# Editing a nanobody against a flavodoxin-like protein

Our target is a flavodoxin-like domain-containing protein from an Acidimicrobiaceae bacterium.

Target sequence: MNVLVTYSSRSGNTERTAEYIGGEFASRGHDVLVRPWDGLDFAEVSAADLVCVGTWVHGLFVVGQHAADTDRLRKMPMLWNKPVAAFMTYALNAGQAIDDMAEFLEQDMGANVIAGQSMRAKDAAKLVPGFVDDVLARVKVTA

Starting nanobody, numbered sequentially along the chain: EVQLVESGGGLVQAGGSLRLSCVASGITFGILEIAWYRQPPGNERDWVATIKGRTTEYADSVKGRFTVSRDNAKNTLYLQMNSLEPEDTATYYCWDKPLNIWGQGTLVTVSS

Here is the predicted structure of the unmutated complex.
């Protein structure tokens, strides 16, 4: 299966998590491409059977938690019914930012969001195998 | 491997409250479509409530009395049941709809 892992990262945490996810899919025999949101082109999105989309949680104490950098995500190709797994990294508290991310991907990008997980940045390497297990199980049941 | 485990059932007087928990193992909740069902003794499973993301829906028979909530950090779904009636007596299950996975159930008994 062709897997695209695409991300936006400010401090490197989401980039590192995306690399862990890509490595895990590759170790399971999938063809994987890991790309930042910047410079992602239509051919890369079109060729993917599954797209993992990730960013970090923004807003800690005063404003509430939300997905960062979604304005740049609007520049990528639409995800019409493409299976999408969302992921987010956070330091202290994710709140419900993953729910907002999934809603954005479905409503604004046309994605078929099948899975989503927030990962505390320091725990990402430990959590990624379970995330990939879940995504693969849900891809199987998606027609 | 995804597993769902319900807990929090028990015996309660009519008019009382209980909070049920459904804990997922092997995955993290977030955007999953999860439902609560109940099976009264000797009857079929009846739909109670569904949550997907922030959207919740309730069966008419429980609307206003039951509330679904989720704690993504604990991989736990809650069913807060208030103003319980004897007709609410059932085994309560959580169900991961996309994977078609059921928990083992937790028994709620509401006495008069």
């Amino acid at each position: 299966m062709n897997v695209l892992v695409t991300y936006s990262s400010r401090s490197g945490n989401t980039e590192r998590t995306a690399e862990y996810i890509g490595g895990e899919f590759a170790s399971r025999g999938h063809d994987v491409l890991v790309r930042p949101w910047d410079g992602l082109d239509f051919a890369e999105v079109s060729a993917a059977d599954l797209v993992c989309v990730g960013t970090w949680v923004h807003g800690l104490f005063v404003v509430g938690q939300h997905a960062a950098d979604t304005d740049r995500l609007r520049k990528m190709p639409m995800l019409w019914n493409k299976p999408v797994a969302a992921f987010m990294t956070y330091a202290l508290n994710a709140g419900q930012a993953i729910d907002d991310m999934a809603e954005f991907l479905e409503q604004d990008m046309g994605a078929n969001v099948i899975a989503g997980q927030s990962m505390r940045a320091k725990d990402a390497a430990k959590l990624v195998p379970g995330f990939v297990d879940d995504v693969l199980a849900r891809v199987k049941v998606t027609a | 491997e995804v597993q769902l485990v319900e807990s929090g059932g028990g015996l309660v007087q009519a008019g009382g409250s209980l909070r049920l928990s459904c804990v997922a193992s092997g995955i993290t909740f977030g955007i999953l479509e999860i439902a609560w069902y109940r099976q009264p003794p000797g009857n079929e499973r009846d739909w109670v409530a569904t949550i997907k993301g922030r959207t919740t829906e309730y069966a008419d028979s429980v609307k206003g009395r039951f509330t679904v909530s989720r704690d993504n950090a604990k991989n736990t779904l809650y069913l807060q049941m208030n103003s319980l009636e004897p007709e609410d007596t059932a085994t309560y299950y959580c169900w991961d709809k996309p994977l078609n996975i059921w928990g083992q159930g937790t028994l709620v008994t509401v006495s008069s």

Every structure and outcome here comes from computation, and none from experiment.

1. When L32I and L99S are introduced into the starting nanobody, predicted binding declines. These edits reshape a greasy side chain in CDR1 and make one in CDR3 small and polar. Neither the start nor the variant docks reliably, so we have no contacts to explain the decline. The start remains our template, the best design so far.

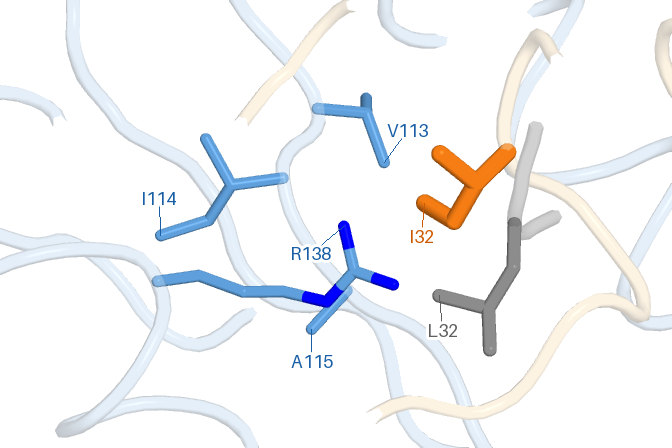
L32I near target V113, I114, A115 and R138, with the old side chain in gray, the new one in orange and target residues in blue. Each close-up shows one of several predicted models, with close polar atoms joined by dashes; the text goes by what most predictions agree on, which may be fewer bonds.

2. With L32Y and L99Y, the modelled interaction is undermined. The same leucines now become larger aromatic residues, each able to hydrogen bond. The placement on the target is still uncertain, so we cannot say which tyrosine matters, and we keep neither.

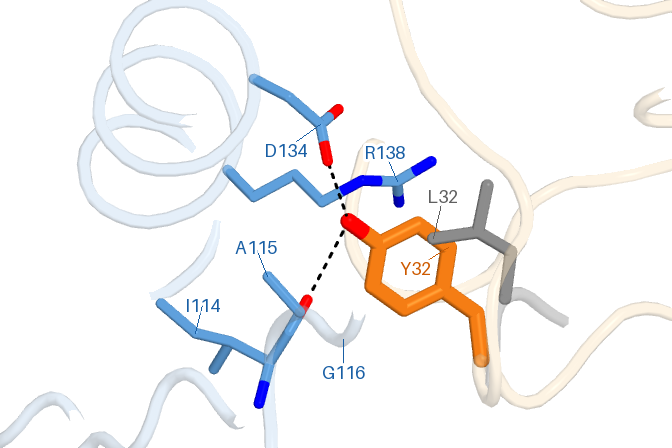
L32Y beside target I114, A115, G116, D134 and R138.

3. The G30R, P98S variant looks like a step backward in the prediction. CDR1 trades a flexible glycine for a long positive side chain, while CDR3 gives up a rigid proline. Again there is no trustworthy pose from which to read a cause, and the template stays.

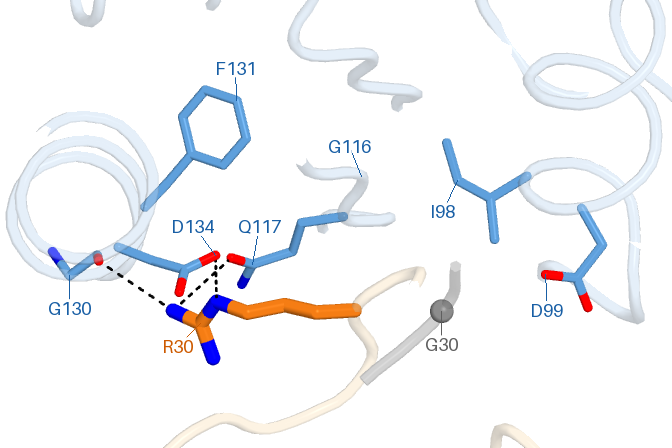
G30R with target I98, D99, G116, Q117 and D134.

4. Next is L99E, and predicted affinity worsens. This single edit puts a negative charge in place of a hydrophobic CDR3 side chain. Leucine may suit the position better, but without a settled pose we cannot say why. We keep the leucine.

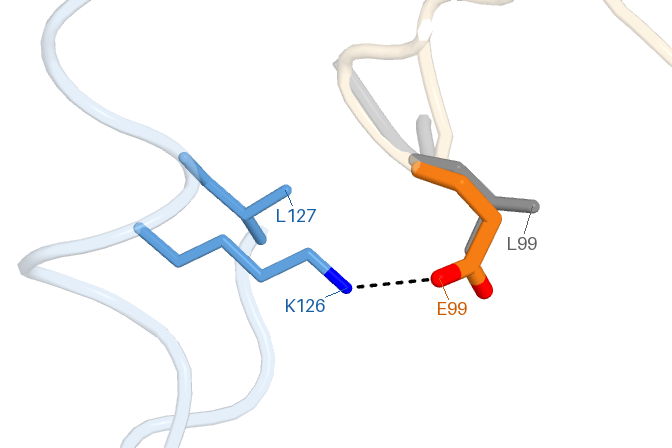
L99E near target K126 and L127, with the old binder superimposed on the new pose.

5. After L32Q, computed binding improves greatly. Where the leucine gave no dependable pose, the binder's Q32 hydrogen bonds to the backbone of target I114, and both hydrogen bonds to and lies against target R138. An amide can donate and accept hydrogen bonds, which leucine's side chain cannot, and that probably lets it tie a target loop to the neighboring helix. This edit comes alone, so it earns the credit, and the variant becomes the template.

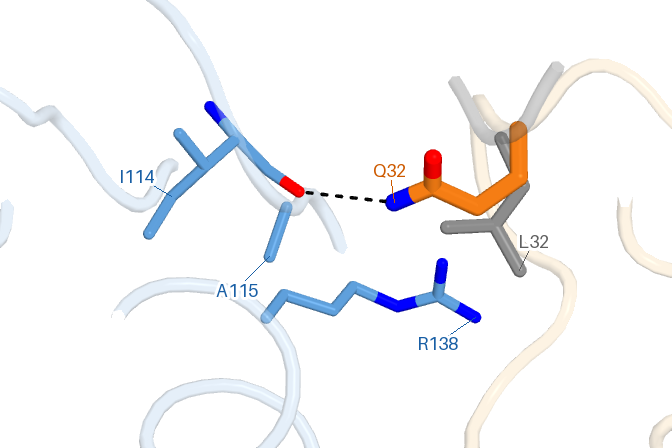
L32Q beside target I114, A115 and R138.

6. Applied to this template, G53D and D96E are predicted to be strongly detrimental. Before the edits, the binder's G53 in CDR2 grazes target D99, and the binder's D96 in CDR3 forms a salt bridge with target R138. Afterward, the pose is no longer reliable. The new aspartate may be repelled by target D99, or the longer glutamate may misplace the salt bridge. Both edits are dropped.

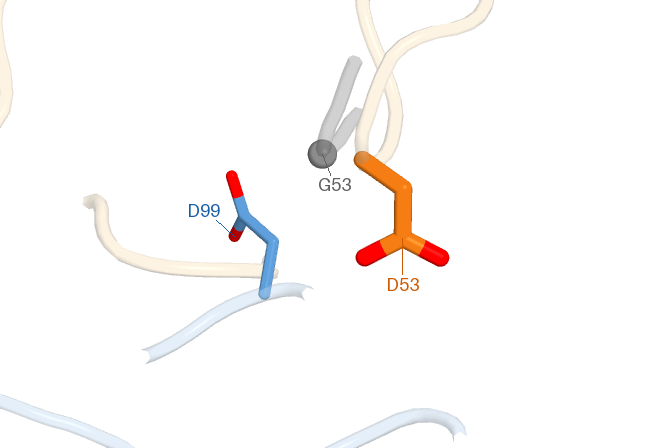
G53D next to target D99.

7. When Q32L and P98V go into the template, predicted binding falls sharply. The binder's P98 makes only glancing contact with target R138 and V141, whereas its Q32 supplies the hydrogen bonds to target I114 and R138. With leucine back, the docking is uncertain again, as it was at the start. Losing the amide is the likely cause, though valine may contribute. The template stands.

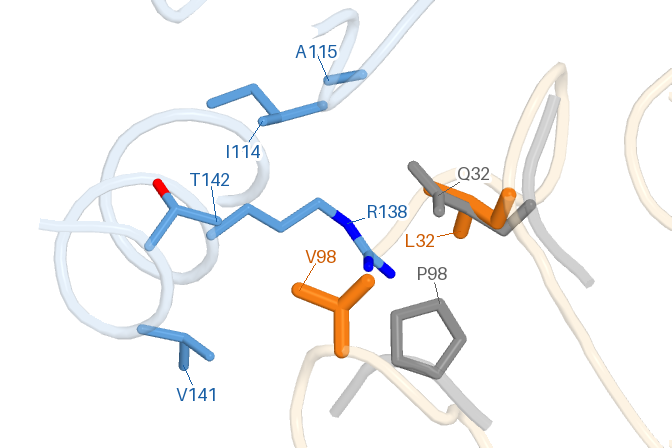
Q32L and P98V with target I114, A115, R138, V141 and T142.

8. With T28Q and G53F, the modelled interaction is reinforced. In CDR1, Q28 preserves the threonine's backbone hydrogen bonds to target D134 and R138 and its packing against D134, and also reaches target Q117. In CDR2, glycine's slight touch on target D99 gives way to a ring resting on target A102, E103 and E106. Even an acidic helix offers nonpolar surface, here an alanine and the stems of glutamates. Either edit could be responsible, and both join the template.

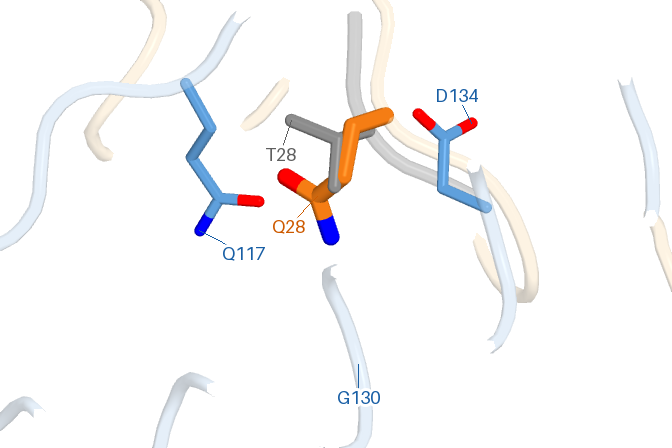
T28Q with target Q117, G130 and D134.

9. The G30L, D96R variant looks like a big step backward in the model. In the template, the binder's G30 just brushes target D99 and G116, and its D96 pairs with target R138. The variant has no dependable pose. Reversing the charge would set arginine against arginine, a plausible cause, but leucine could also crowd CDR1. We carry neither forward.

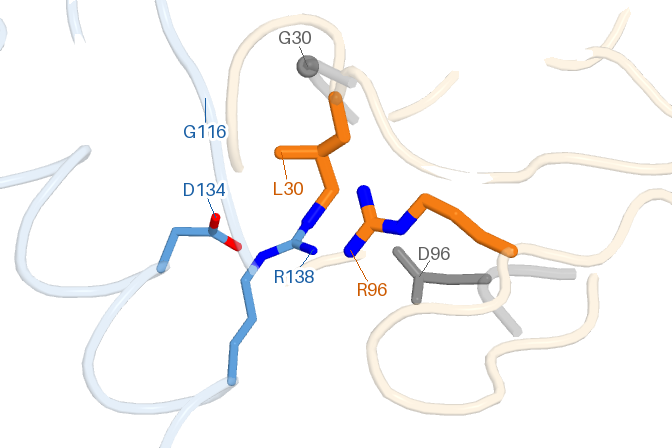
G30L and D96R with target G116, D134 and R138.

10. Now take Q28Y with P98I: predicted affinity improves. The binder's Y28 retains the glutamine's contacts and extends its packing to target G130. Its I98 settles against target I114 and R138, where proline hardly reached R138 and V141. Elsewhere, target D99 gains a hydrogen bond from the backbone of binder I31, a salt bridge from framework R70 and a hydrogen bond from framework N72. Fuller packing may seat the whole nanobody better, though we cannot divide the credit. Both edits enter the template.

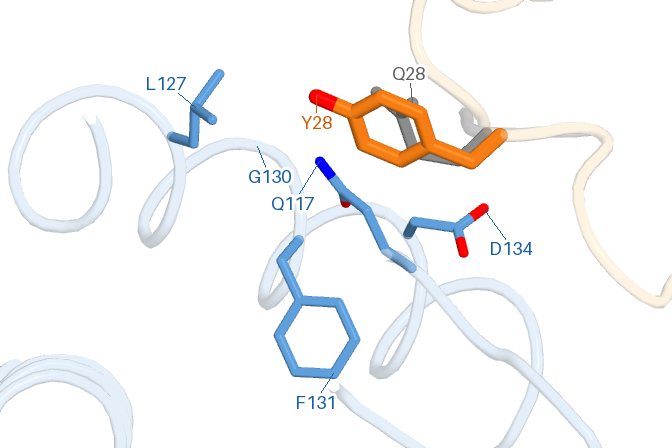
Q28Y among target Q117, L127, G130, F131 and D134.

11. After Y28S and G30E, computed binding improves. The binder's S28 gives up the ring's packing, but keeps the backbone hydrogen bonds to target D134 and R138 and adds a hydrogen bond to the backbone of target G116. Binder E30, replacing a glycine that scarcely made contact, lies along target I98, Q117 and S118 and hydrogen bonds to both the side chain and backbone of S118. Binder I27 now meets target D134, while I31 leaves target G116. The pair seems to satisfy polar groups along the target's strand, and together they give us a new template.

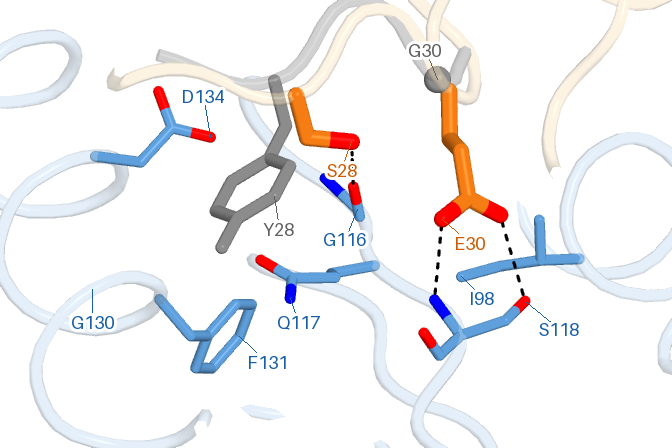
Y28S and G30E with target I98, G116, Q117, S118 and D134.

12. On its own, S28P is predicted to be very damaging to binding. Proline rests against target Q117 and D134, but the serine's hydrogen bonds to target G116, D134 and R138 are gone. Proline has neither a hydroxyl nor a backbone NH, and it restricts the loop's shape, which could explain these losses. Binder R70 also exchanges its salt bridge with target D99 for a backbone hydrogen bond with target Q96. Serine stays.

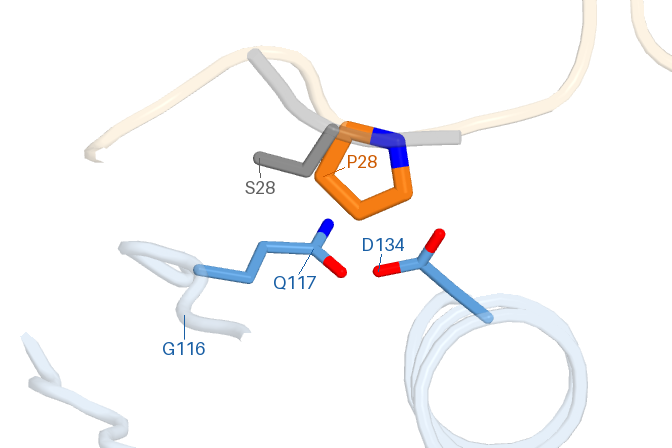
S28P beside target G116, Q117 and D134.

13. When S28D and I31F are introduced, predicted binding drops steeply. The template's I31 nestles among target I98, D99, A102 and A115, and its S28 bonds to target G116, D134 and R138. The variant cannot be placed with confidence. A phenyl ring may be too large for the isoleucine's niche, and aspartate brings a negative charge near target D134. Either could be at fault, and we discard both.

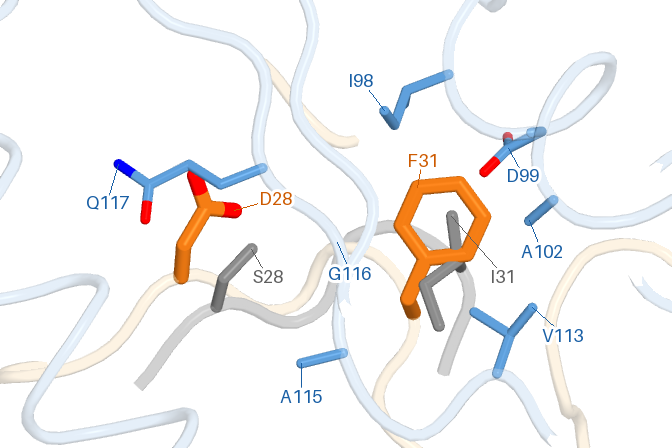
I31F and S28D with target I98, D99, A102, A115, G116 and Q117.

14. With S28A and F53S, the modelled interaction is badly undermined. Binder A28 merely leans on target Q117, without any of the serine's hydrogen bonds. Binder S53 hydrogen bonds to target D99, but abandons the ring's packing on target A102, E103 and E106. Binder I31 and N72 lose their hydrogen bonds to target D99, and binder K52 loses its salt bridge to target E106, although R54 gains one with target E103. Both loops appear to lose their seating, so the template is unchanged.

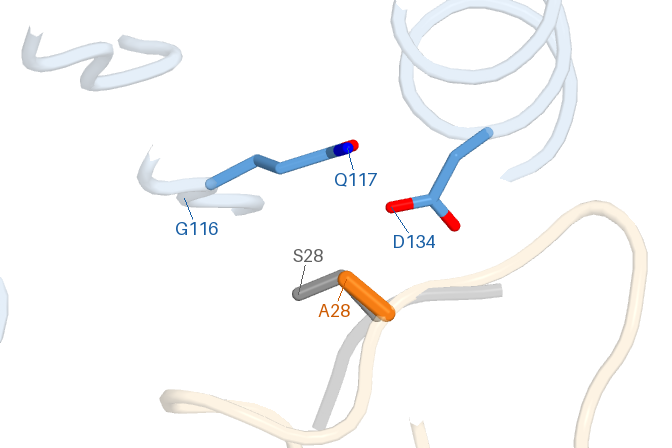
S28A with target G116, Q117 and D134.

15. The E30S, R54S variant looks much weaker in the prediction. Binder position 30 leaves target I98, Q117 and S118 and contacts target R138 instead. In CDR2, R54 had packed and hydrogen bonded with target Q96 and formed a salt bridge with target D100, whereas serine keeps only a hydrogen bond to D100. Even the unedited S28 trades its usual hydrogen bonds for one to target Q117. The short side chains seem unable to hold the original arrangement, and neither is kept.

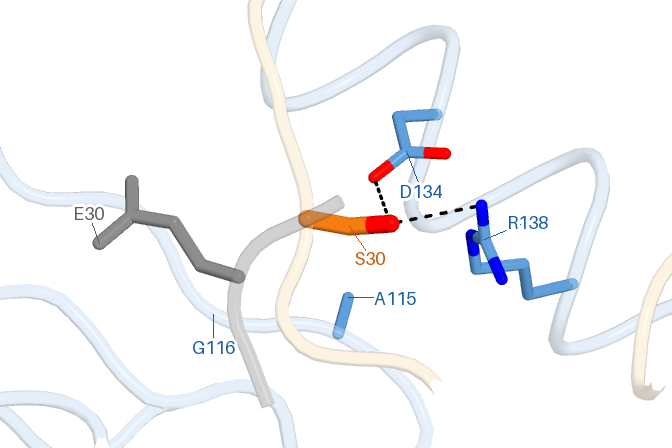
E30S with target A115, G116, D134 and R138, the old binder superimposed on the new pose.

16. Here we have I27T with F53Y, and predicted affinity is roughly maintained. Binder T27 replaces isoleucine's packing on target D134 with hydrogen bonds to D134 and R138. Binder Y53 keeps the ring's contacts, reaches target D99 and hydrogen bonds to target E106. Meanwhile, binder S28 loses its backbone bond to target R138. The gains and losses may cancel, especially as new hydrogen bonds must displace bonds to water. We stay with the template.

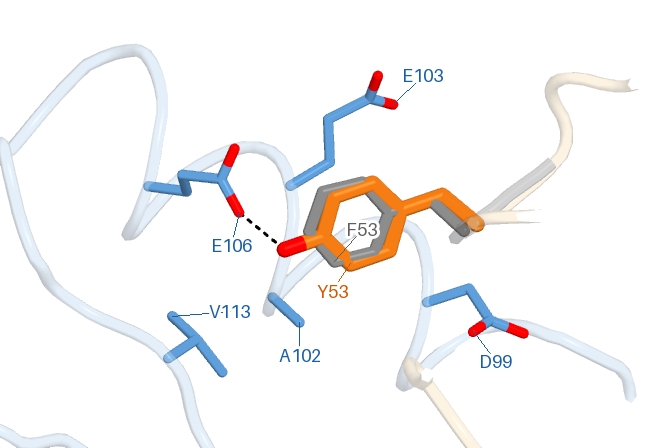
F53Y against target D99, A102, E103, E106 and V113.

17. After S28K, computed binding deteriorates severely. The serine's bonds to target G116, D134 and R138 give way to an uncertain pose. Lysine might have paired with target D134, but it would also be near the positive R138. Size alone is a poor explanation, since glutamine and tyrosine fit here earlier, though binder position 30 was then glycine. Perhaps E30 makes this spot more selective. We keep serine.

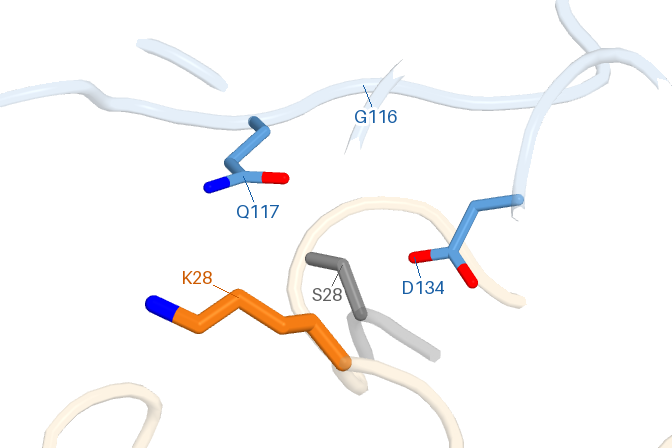
S28K near target G116, Q117 and D134.

18. Applied together, I27L and S28T are predicted to be highly detrimental. Binder L27 only skims target D134 and R138, where isoleucine sat against D134. Binder T28 touches target Q117 but loses the serine's hydrogen bonds, despite having a hydroxyl too. Threonine made the backbone bonds in an earlier template, so its branched shape may fit poorly beside E30, or L27 may shift the loop. Neither edit is retained.

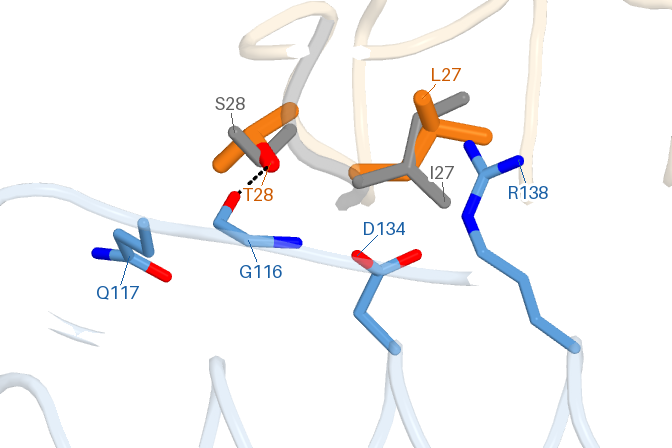
S28T and I27L with target G116, Q117, D134 and R138.

The best design overall is variant 11. It differs from the start by T28S, G30E, L32Q, G53F and P98I, has a confidently modelled interface, and is predicted to bind far better.

Final nanobody: EVQLVESGGGLVQAGGSLRLSCVASGISFEIQEIAWYRQPPGNERDWVATIKFRTTEYADSVKGRFTVSRDNAKNTLYLQMNSLEPEDTATYYCWDKILNIWGQGTLVTVSS

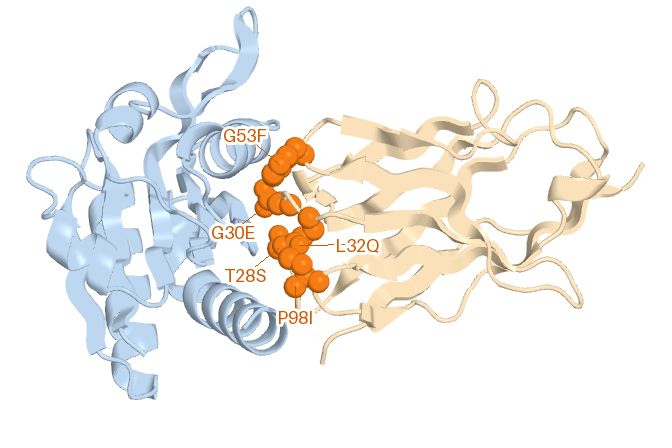
The whole final complex, with the target in pale blue, the binder in pale orange and the side chains that differ from the start as orange spheres.

So what does this target want? The predictions favor a CDR1 that hydrogen bonds along the target's I114 to S118 stretch and the helix bearing D134 and R138. The clearest evidence is for glutamine at binder position 32. The favored partners are a small hydroxyl side chain at 28, with its backbone free to bond, and a glutamate at 30 that reaches target S118. Binder I31 supplies compact hydrophobic packing between the strand and the other helix.

On that acidic helix, the models favor an aromatic ring at binder position 53, with tyrosine looking comparable to phenylalanine when paired with T27. Around the ring, binder K52, R54 and R70 offer positive charges to target E106, D100 and D99, respectively. In CDR3, the preferred arrangement surrounds target R138 with an aspartate at binder 96 and hydrophobic side chains at 98 and 99.

The predictions argue against returning binder position 32 to leucine, and against replacing S28 once E30 is present, especially with proline or lysine. They also caution against changing binder D96, enlarging I31, or shortening E30, F53 or R54, although each of those warnings comes from paired edits.